The target is an N-acetyltransferase domain-containing protein from Secundilactobacillus, a member of a family that transfers acetyl groups, and the chain modelled here may be only one domain of it. Its sequence is: MEGVKLIIRNDQLTEADYNQIADIWLADNLKSHQFIEASYWQEHLETAVAAFPKANLYVEKTDGQVRGFLGMTGDAIEGLFVAQTDQRQGVGQALMEAAKAEHDVLTLQVYWKNHAALKFYLAQEFKVDDDHVEEATKQAVYDMVWRKNKDNLHGFDA

The site combines several surfaces. Trp112, Lys113 and Phe126 lie in loops; His115, Leu118, Lys119 and Leu122 lie on helices; Lys127, Val128, Asp130, Asp131 and Tyr142 lie on strands. A binder therefore meets greasy patches, positive lysines and a negative pair of aspartates close together.

The binder was a minibinder of 65 residues, and it started as: MSRVFDYIESGEDLLAYVEVRVMNRIKREGGLSLQEKAEAVAYYMERFDRYYENEDYEAIEALLD

In the starting model, two binder helices made the contacts. On helix 2, Glu19 lay against target Lys113 and hydrogen-bonded to His115, while Met23 covered Trp112. On helix 3, Leu34 sat on Val128, Asp130 and Asp131; Gln35 touched Lys127 and its side chain hydrogen-bonded to the backbone of Val128; Ala38 met Tyr142; Glu39 met Leu122; Val41 met Leu118; Ala42 and Glu46 met Lys119, Glu46 through a salt bridge; and Met45 rested on His115. All the structures and binding effects described here were calculated, not measured, and experiments would be needed to confirm them.

The first design carried L34F/A38P, both on helix 3. It was predicted to destabilize the complex strongly, so the starting design remained the reference. Leu34 had covered target Val128 and the two aspartates, and Ala38 had touched Tyr142. The variant could not be placed reliably, so its new contacts are unknown. Proline tends to disrupt helices, which may have contributed, but the bulkier Phe34 was never tested apart from it.

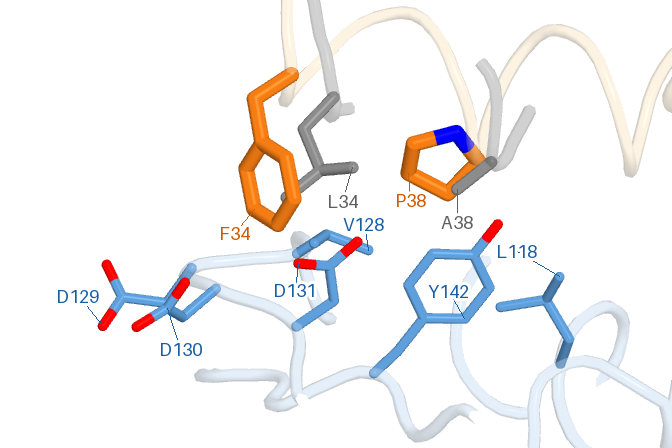
L34F/A38P, with the old side chains in gray, the new ones in orange and target residues including Val128, Asp130, Asp131 and Tyr142 in blue. Throughout, dashed lines are the polar contacts of just the one model drawn; the discussion ignores those that don't recur across predictions.

The second design carried E19F/E39R. In the prediction it came out far behind the reference, which was kept. Glu19 had paired with target Lys113 and His115, and Glu39 had lain against Leu122. No trustworthy placement emerged for the variant. Phenylalanine has no charge to offer a lysine, a likely part of the loss, though the charge reversal at position 39 came with it.

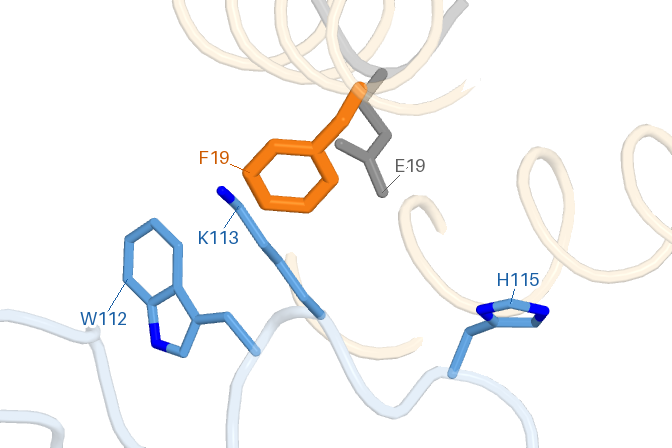
The E19F mutation near target Trp112, Lys113 and His115.

E19K/M45R came next, and it too was predicted to destabilize the complex by a wide margin; the reference did not change. These mutations replaced the acid beside target Lys113 and His115, and the methionine resting on His115, with positive side chains. Lys19 would probably repel Lys113. The model gave no dependable pose, so the share owed to each mutation stayed open.

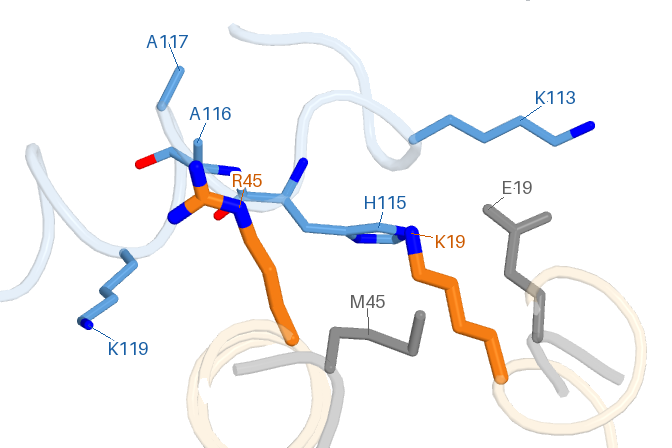
E19K/M45R laid onto the earlier design's pose, with target Lys113, His115 and Lys119 among the residues drawn.

The following design, E19N/A38H, fell far behind in the prediction, leaving the reference in place. Asparagine is polar like glutamate but carries no charge, so any attraction to target Lys113 would have weakened. At position 38, a small alanine against Tyr142 became a much larger histidine. Either change could have hurt, and with the binding arrangement uncertain, the two could not be separated.

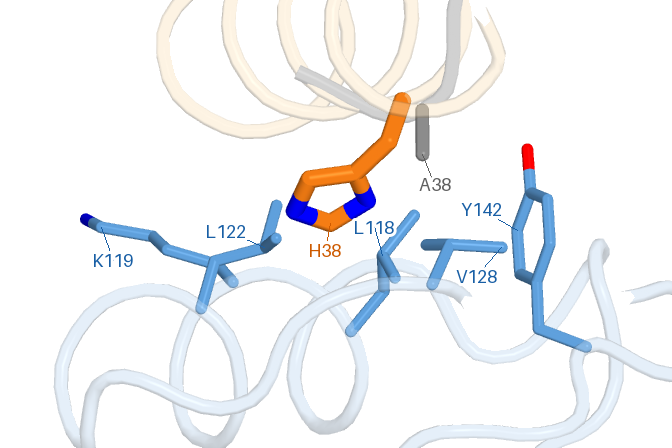
The A38H mutation laid onto the earlier design's pose, near target Leu118, Leu122, Val128 and Tyr142.

M45D/E46D altered two neighbors on helix 3. The design was predicted to be much less stable in complex, and the reference stood. Met45 had rested on target His115, and Glu46 had held a salt bridge with Lys119. Aspartate at 46 keeps the negative charge, whereas aspartate at 45 swaps a greasy side chain for a short charged one. That makes M45D the likelier culprit, but the uncertain model could not confirm it.

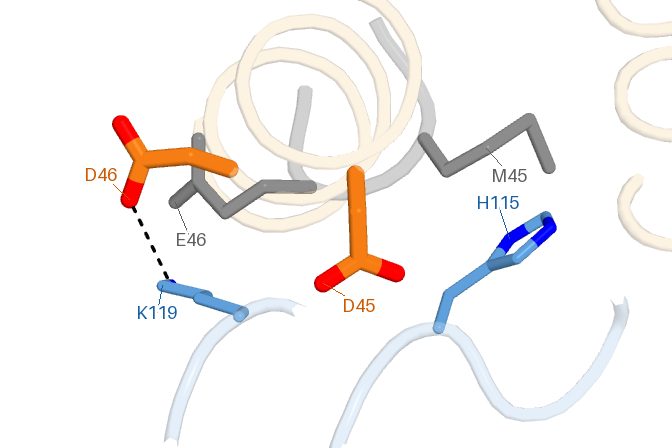
M45D/E46D beside target His115 and Lys119.

A38H returned in the next design, this time with E39K. Again the prediction put it far behind, and the reference was retained. Ala38 had touched target Tyr142 and Glu39 had touched Leu122. The new contacts could not be read with confidence. Histidine's extra bulk at position 38 may have been hard to accommodate, since a large loss followed it with two different partners, yet it was never tried alone.

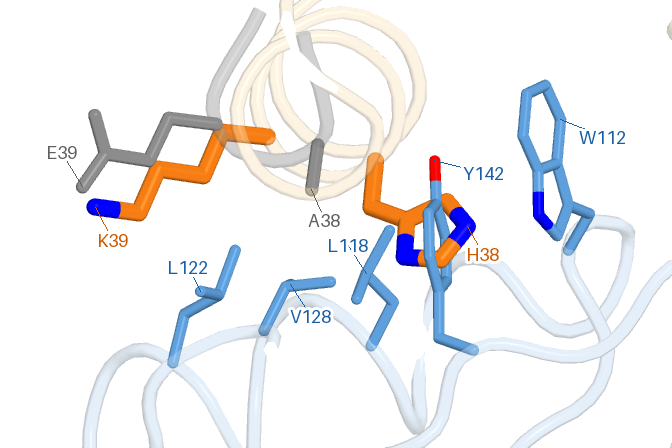
A38H/E39K laid onto the earlier design's pose, with target Leu118, Leu122, Val128 and Tyr142 among the residues drawn.

The next pair was Q35V/E46Q. It was predicted to destabilize the complex severely, so nothing was carried forward. Gln35 had touched target Lys127 and hydrogen-bonded through its side chain to the backbone of Val128; Glu46 had bridged to Lys119. Valine's side chain cannot form that hydrogen bond, and glutamine cannot form a salt bridge. Both losses are plausible causes, but the variant's own pose was unreliable.

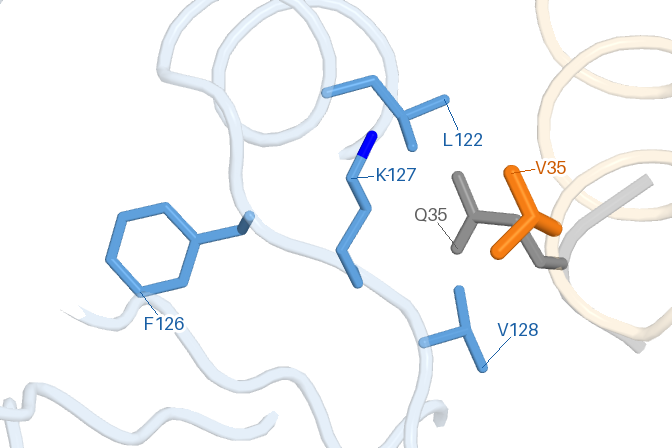
The Q35V mutation laid onto the earlier design's pose, near target Leu122, Phe126, Lys127 and Val128.

E19K/E39D followed, and it came out far behind in the prediction; the reference held. Lysine once more replaced the acid next to target Lys113 and His115, while the acid facing Leu122 was merely shortened. Because Asp39 preserved the charge, like-charge repulsion between Lys19 and Lys113 seems the simpler explanation. With no well-defined pose, it remained an inference.

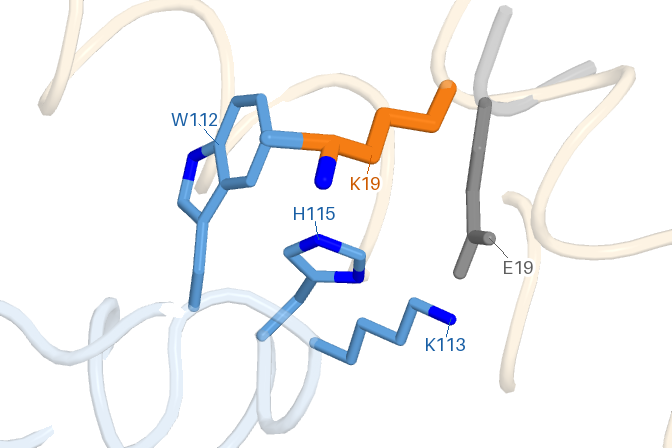
The E19K mutation near target Trp112, Lys113 and His115.

The next design, E19T/A38V, was also predicted to be far less stable in complex than the reference, which stayed as it was. Threonine removed the negative charge facing target Lys113, and valine added bulk where Ala38 had met Tyr142. The loss of charge may explain part of the drop. The model did not settle on a clear arrangement, so the role of Val38 could not be judged.

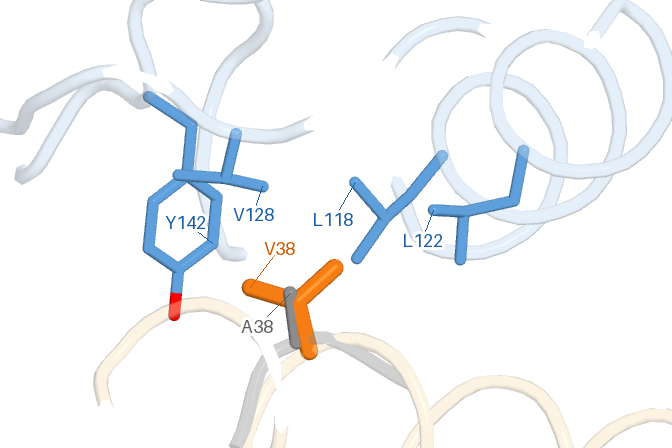
The A38V mutation near target Leu118, Leu122, Val128 and Tyr142.

M23K/M45F changed one residue on each contacting helix. This design was predicted to stabilize the complex and became the new reference. Lys23 still lay against target Trp112, and Phe45 still covered His115. Glu19 and Val41 now reached Trp112 as well. Phenylalanine offers an aromatic face to a site holding Trp112 and His115, which may have helped, but the gain belongs to the pair.

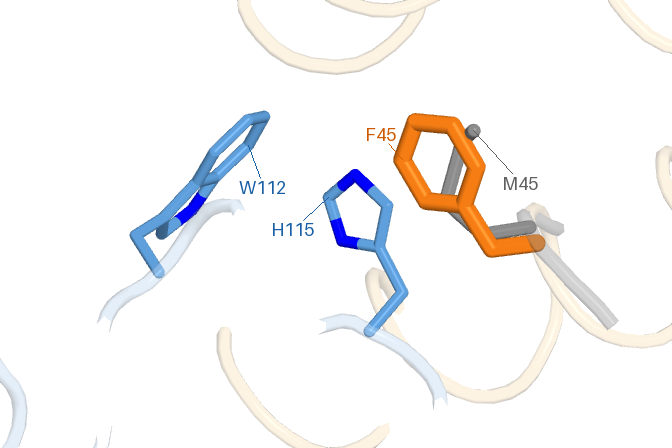
The M45F mutation near target Trp112 and His115.

Against this new reference, Q35G/F45T was predicted to destabilize the complex strongly, and it was set aside. Glycine has no side chain with which to touch target Lys127 or hydrogen-bond to the Val128 backbone. Threonine is smaller than phenylalanine and not aromatic, a poorer match for His115. Both mutations removed something useful on paper, but the variant's placement was too uncertain to apportion the loss.

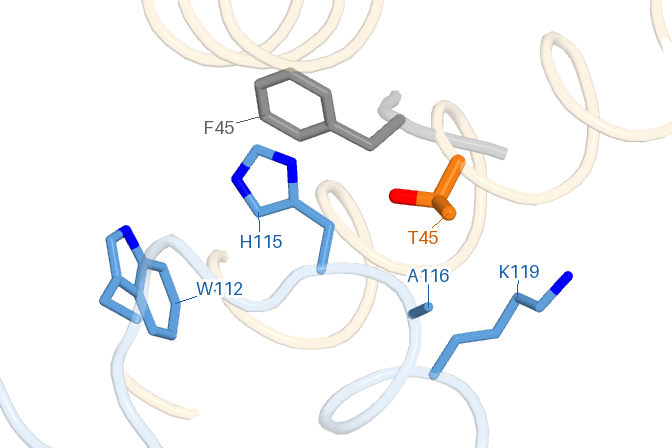
The F45T mutation near target Trp112, His115, Ala116 and Lys119.

L34I/F45M came next. The prediction placed it behind the reference, a clear loss but not a drastic one, and the reference stayed. Here the pose was readable. Ile34 kept target Val128, Asp130 and Asp131 but gave up a contact with Tyr142 that Leu34 had in this reference. Met45 still touched His115. Losing the aromatic ring at 45 may have mattered, though the altered shape at 34 is an equal candidate.

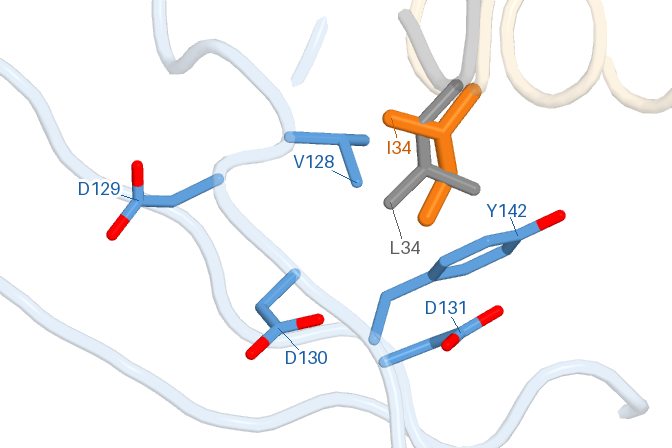
The L34I mutation near target Val128, Asp130, Asp131 and Tyr142.

The next design carried K37E/V41S, both on helix 3. It came out ahead in the prediction and replaced the reference, adding to M23K/M45F. Residue 37 stayed at the fringe of target Tyr142 before and after. Val41 had covered Trp112 and Leu118; Ser41 gave up that greasy contact for a hydrogen bond to Trp112. Ala42 also lost most of its contact with Lys119. The new hydrogen bond may have offset these losses, but the effect of K37E was not isolated.

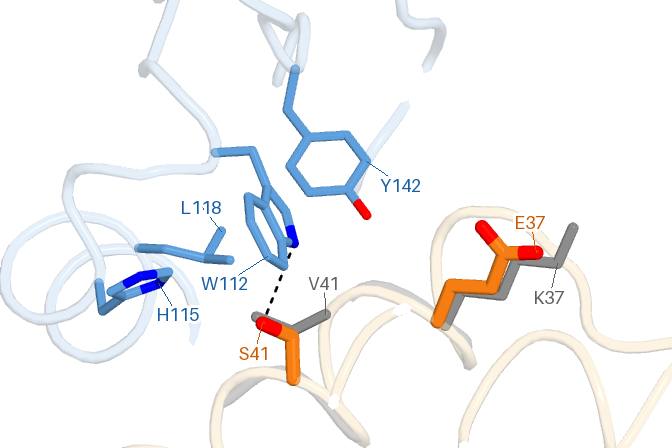
K37E/V41S near target Trp112, His115, Leu118 and Tyr142.

R21K/A42V was then tried, and its predicted stability was about the same as the reference's, so it was not carried forward. Position 21 had no steady contact with the target in either form. Val42 settled against target Leu118, Lys119 and Leu122, where Ala42 had made only marginal contact. The larger greasy side chain gained surface, yet the prediction did not improve, and the contacts do not say why.

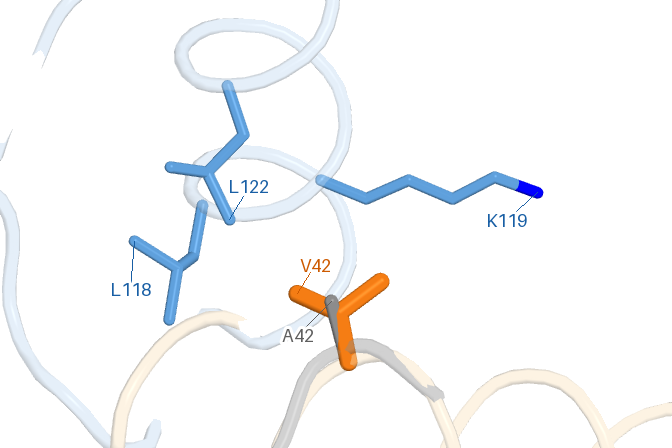
The A42V mutation near target Leu118, Lys119 and Leu122.

E19S/L34V was predicted to destabilize the complex greatly, and the reference was unchanged. Ser19 kept target Trp112 but lost Lys113, His115 and the hydrogen bond to His115. Val34 lost Asp130. Elsewhere, Ser41 lost its hydrogen bond to Trp112, Phe45 drew away from Trp112, and Glu37 came close to the like-charged Asp131, while Ala38 gained Val128. Serine's short, uncharged side chain probably could not replace glutamate here.

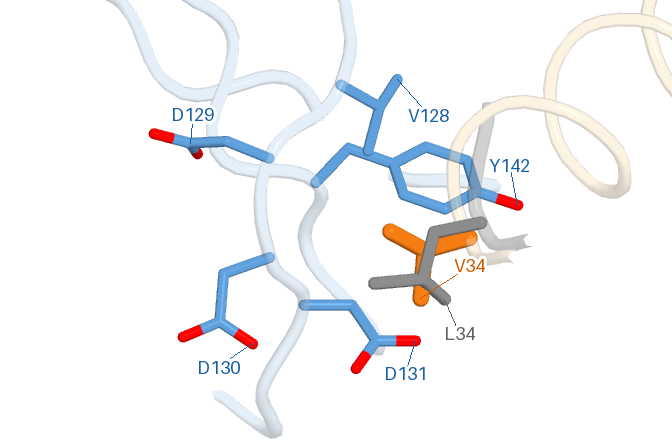
The L34V mutation near target Val128, Asp130, Asp131 and Tyr142.

With E46D/N54A, the prediction showed essentially no change, and the reference was kept. Asp46 stayed against target Lys119 and formed a salt bridge that Glu46 lacked in this reference. Position 54 had no steady target contact with either residue. Keeping a negative charge opposite Lys119 appears to be enough at position 46, and the added salt bridge brought no overall gain.

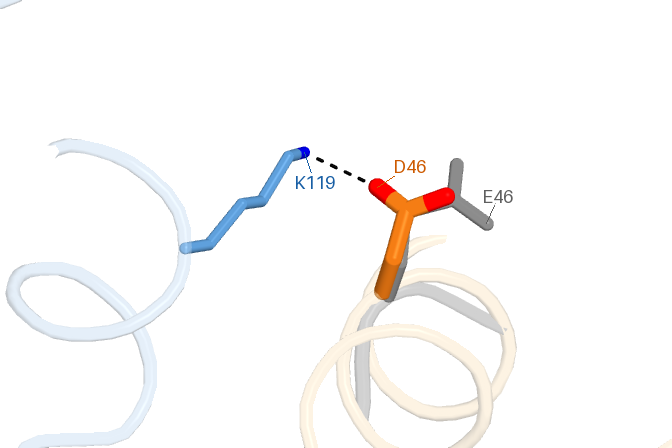
The E46D mutation beside target Lys119.

L34V reappeared with E39R. This design was predicted to destabilize the complex, clearly though less severely than E19S/L34V, and the reference remained. Val34 held target Val128, Asp130 and Asp131 and added Tyr142; Arg39 sat more firmly on Leu122 than Glu39 had; Ala38 gained Val128. Contacts increased while the prediction worsened, so contacts alone do not explain the result.

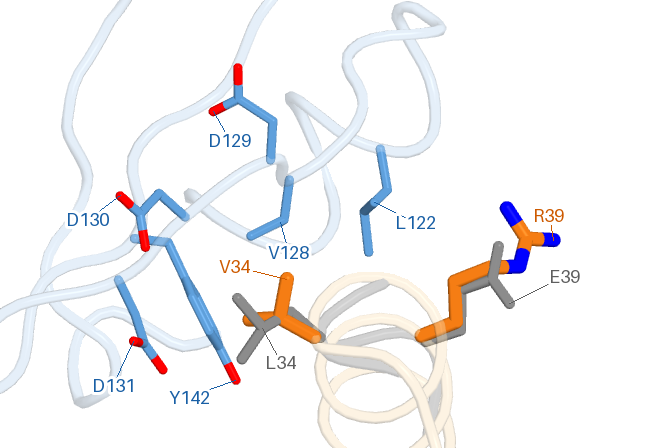
L34V/E39R near target Leu122, Val128, Asp130, Asp131 and Tyr142.

L34M/F45R followed, and the prediction put it far behind the reference, which was retained. Leu34 had covered target Val128, Asp130 and Asp131, and Phe45 had lain on Trp112 and His115. Arginine replaced an aromatic ring with a long positive chain, probably a poor exchange beside those two rings. The pose was not dependable, and Met34 might have contributed too.

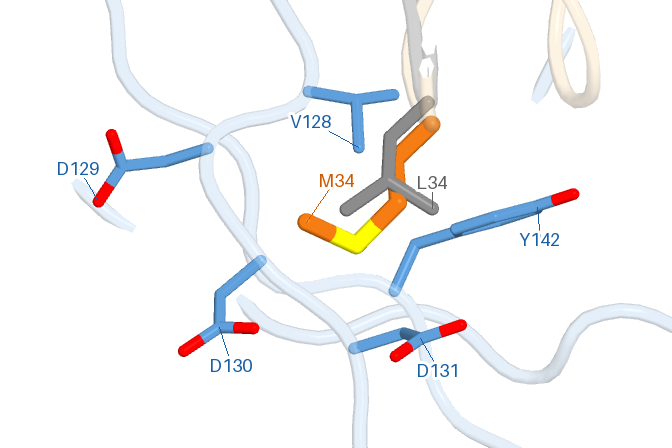
The L34M mutation near target Val128, Asp130, Asp131 and Tyr142.

The next design, K23M/A38L, was predicted to destabilize the complex strongly, so the reference stayed in place. Met23 still touched target Trp112, as Lys23 had. Leu38 kept Leu118 and Tyr142 and added Leu122, Val128 and Met144. On contacts alone this should have looked better, and nothing in them accounts for the drop. Extra greasy surface was evidently no guarantee of a better prediction.

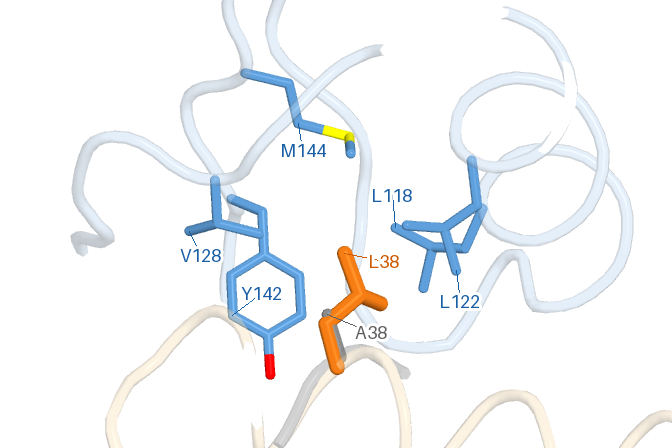
The A38L mutation near target Leu118, Leu122, Val128, Tyr142 and Met144.

The best design overall was therefore the one carrying M23K/M45F/K37E/V41S, predicted to be far more stable in complex than the starting design, with a confidently modelled interface. Its sequence is: MSRVFDYIESGEDLLAYVEVRVKNRIKREGGLSLQEEAEASAYYFERFDRYYENEDYEAIEALLD

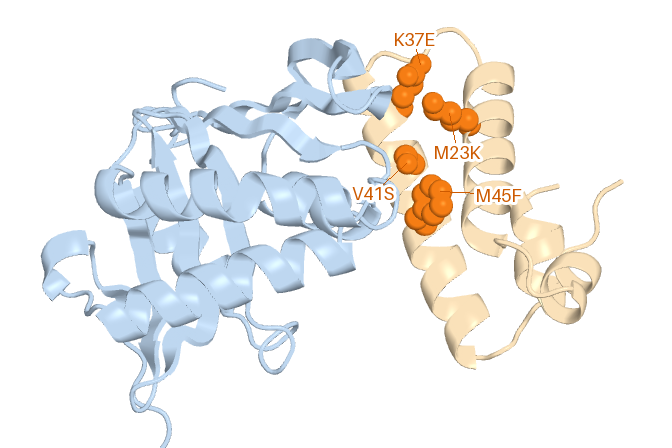
The whole final complex, with the target in pale blue, the binder in pale orange and the four changed side chains as orange spheres.

What, then, does this target seem to want from a binder? The predictions favor a glutamate at position 19, facing target Lys113 and His115. Phenylalanine, lysine, asparagine, threonine and serine all came with large losses there, alongside various partners, so an acid long enough to reach both residues looks valuable.

They also favor an aromatic residue at 45, against target Trp112 and His115. Phe45 arrived with a gain, and threonine, arginine and methionine in its place all came with losses, although each had a partner. At 34, leucine over Val128 and the aspartates was never bettered by phenylalanine, isoleucine, valine or methionine. At 35, glutamine suits the Val128 backbone and Lys127; valine and glycine, which lack its hydrogen-bonding side chain, both came with large losses.

Position 38 seems to call for something small. Proline, histidine, valine and leucine all accompanied large losses, even when leucine gained contacts, but none was tested alone. At 41, serine's hydrogen bond to Trp112 came with a gain shared with K37E, and Lys23 belongs to a favorable pair in the same way. At 46, an acid facing Lys119 is favored, and aspartate did about as well as glutamate.

The things to avoid, as far as these predictions go, are positive charge beside Lys113, loss of the aromatic ring near Trp112 and His115, and bulk added at position 38 merely to collect more contacts.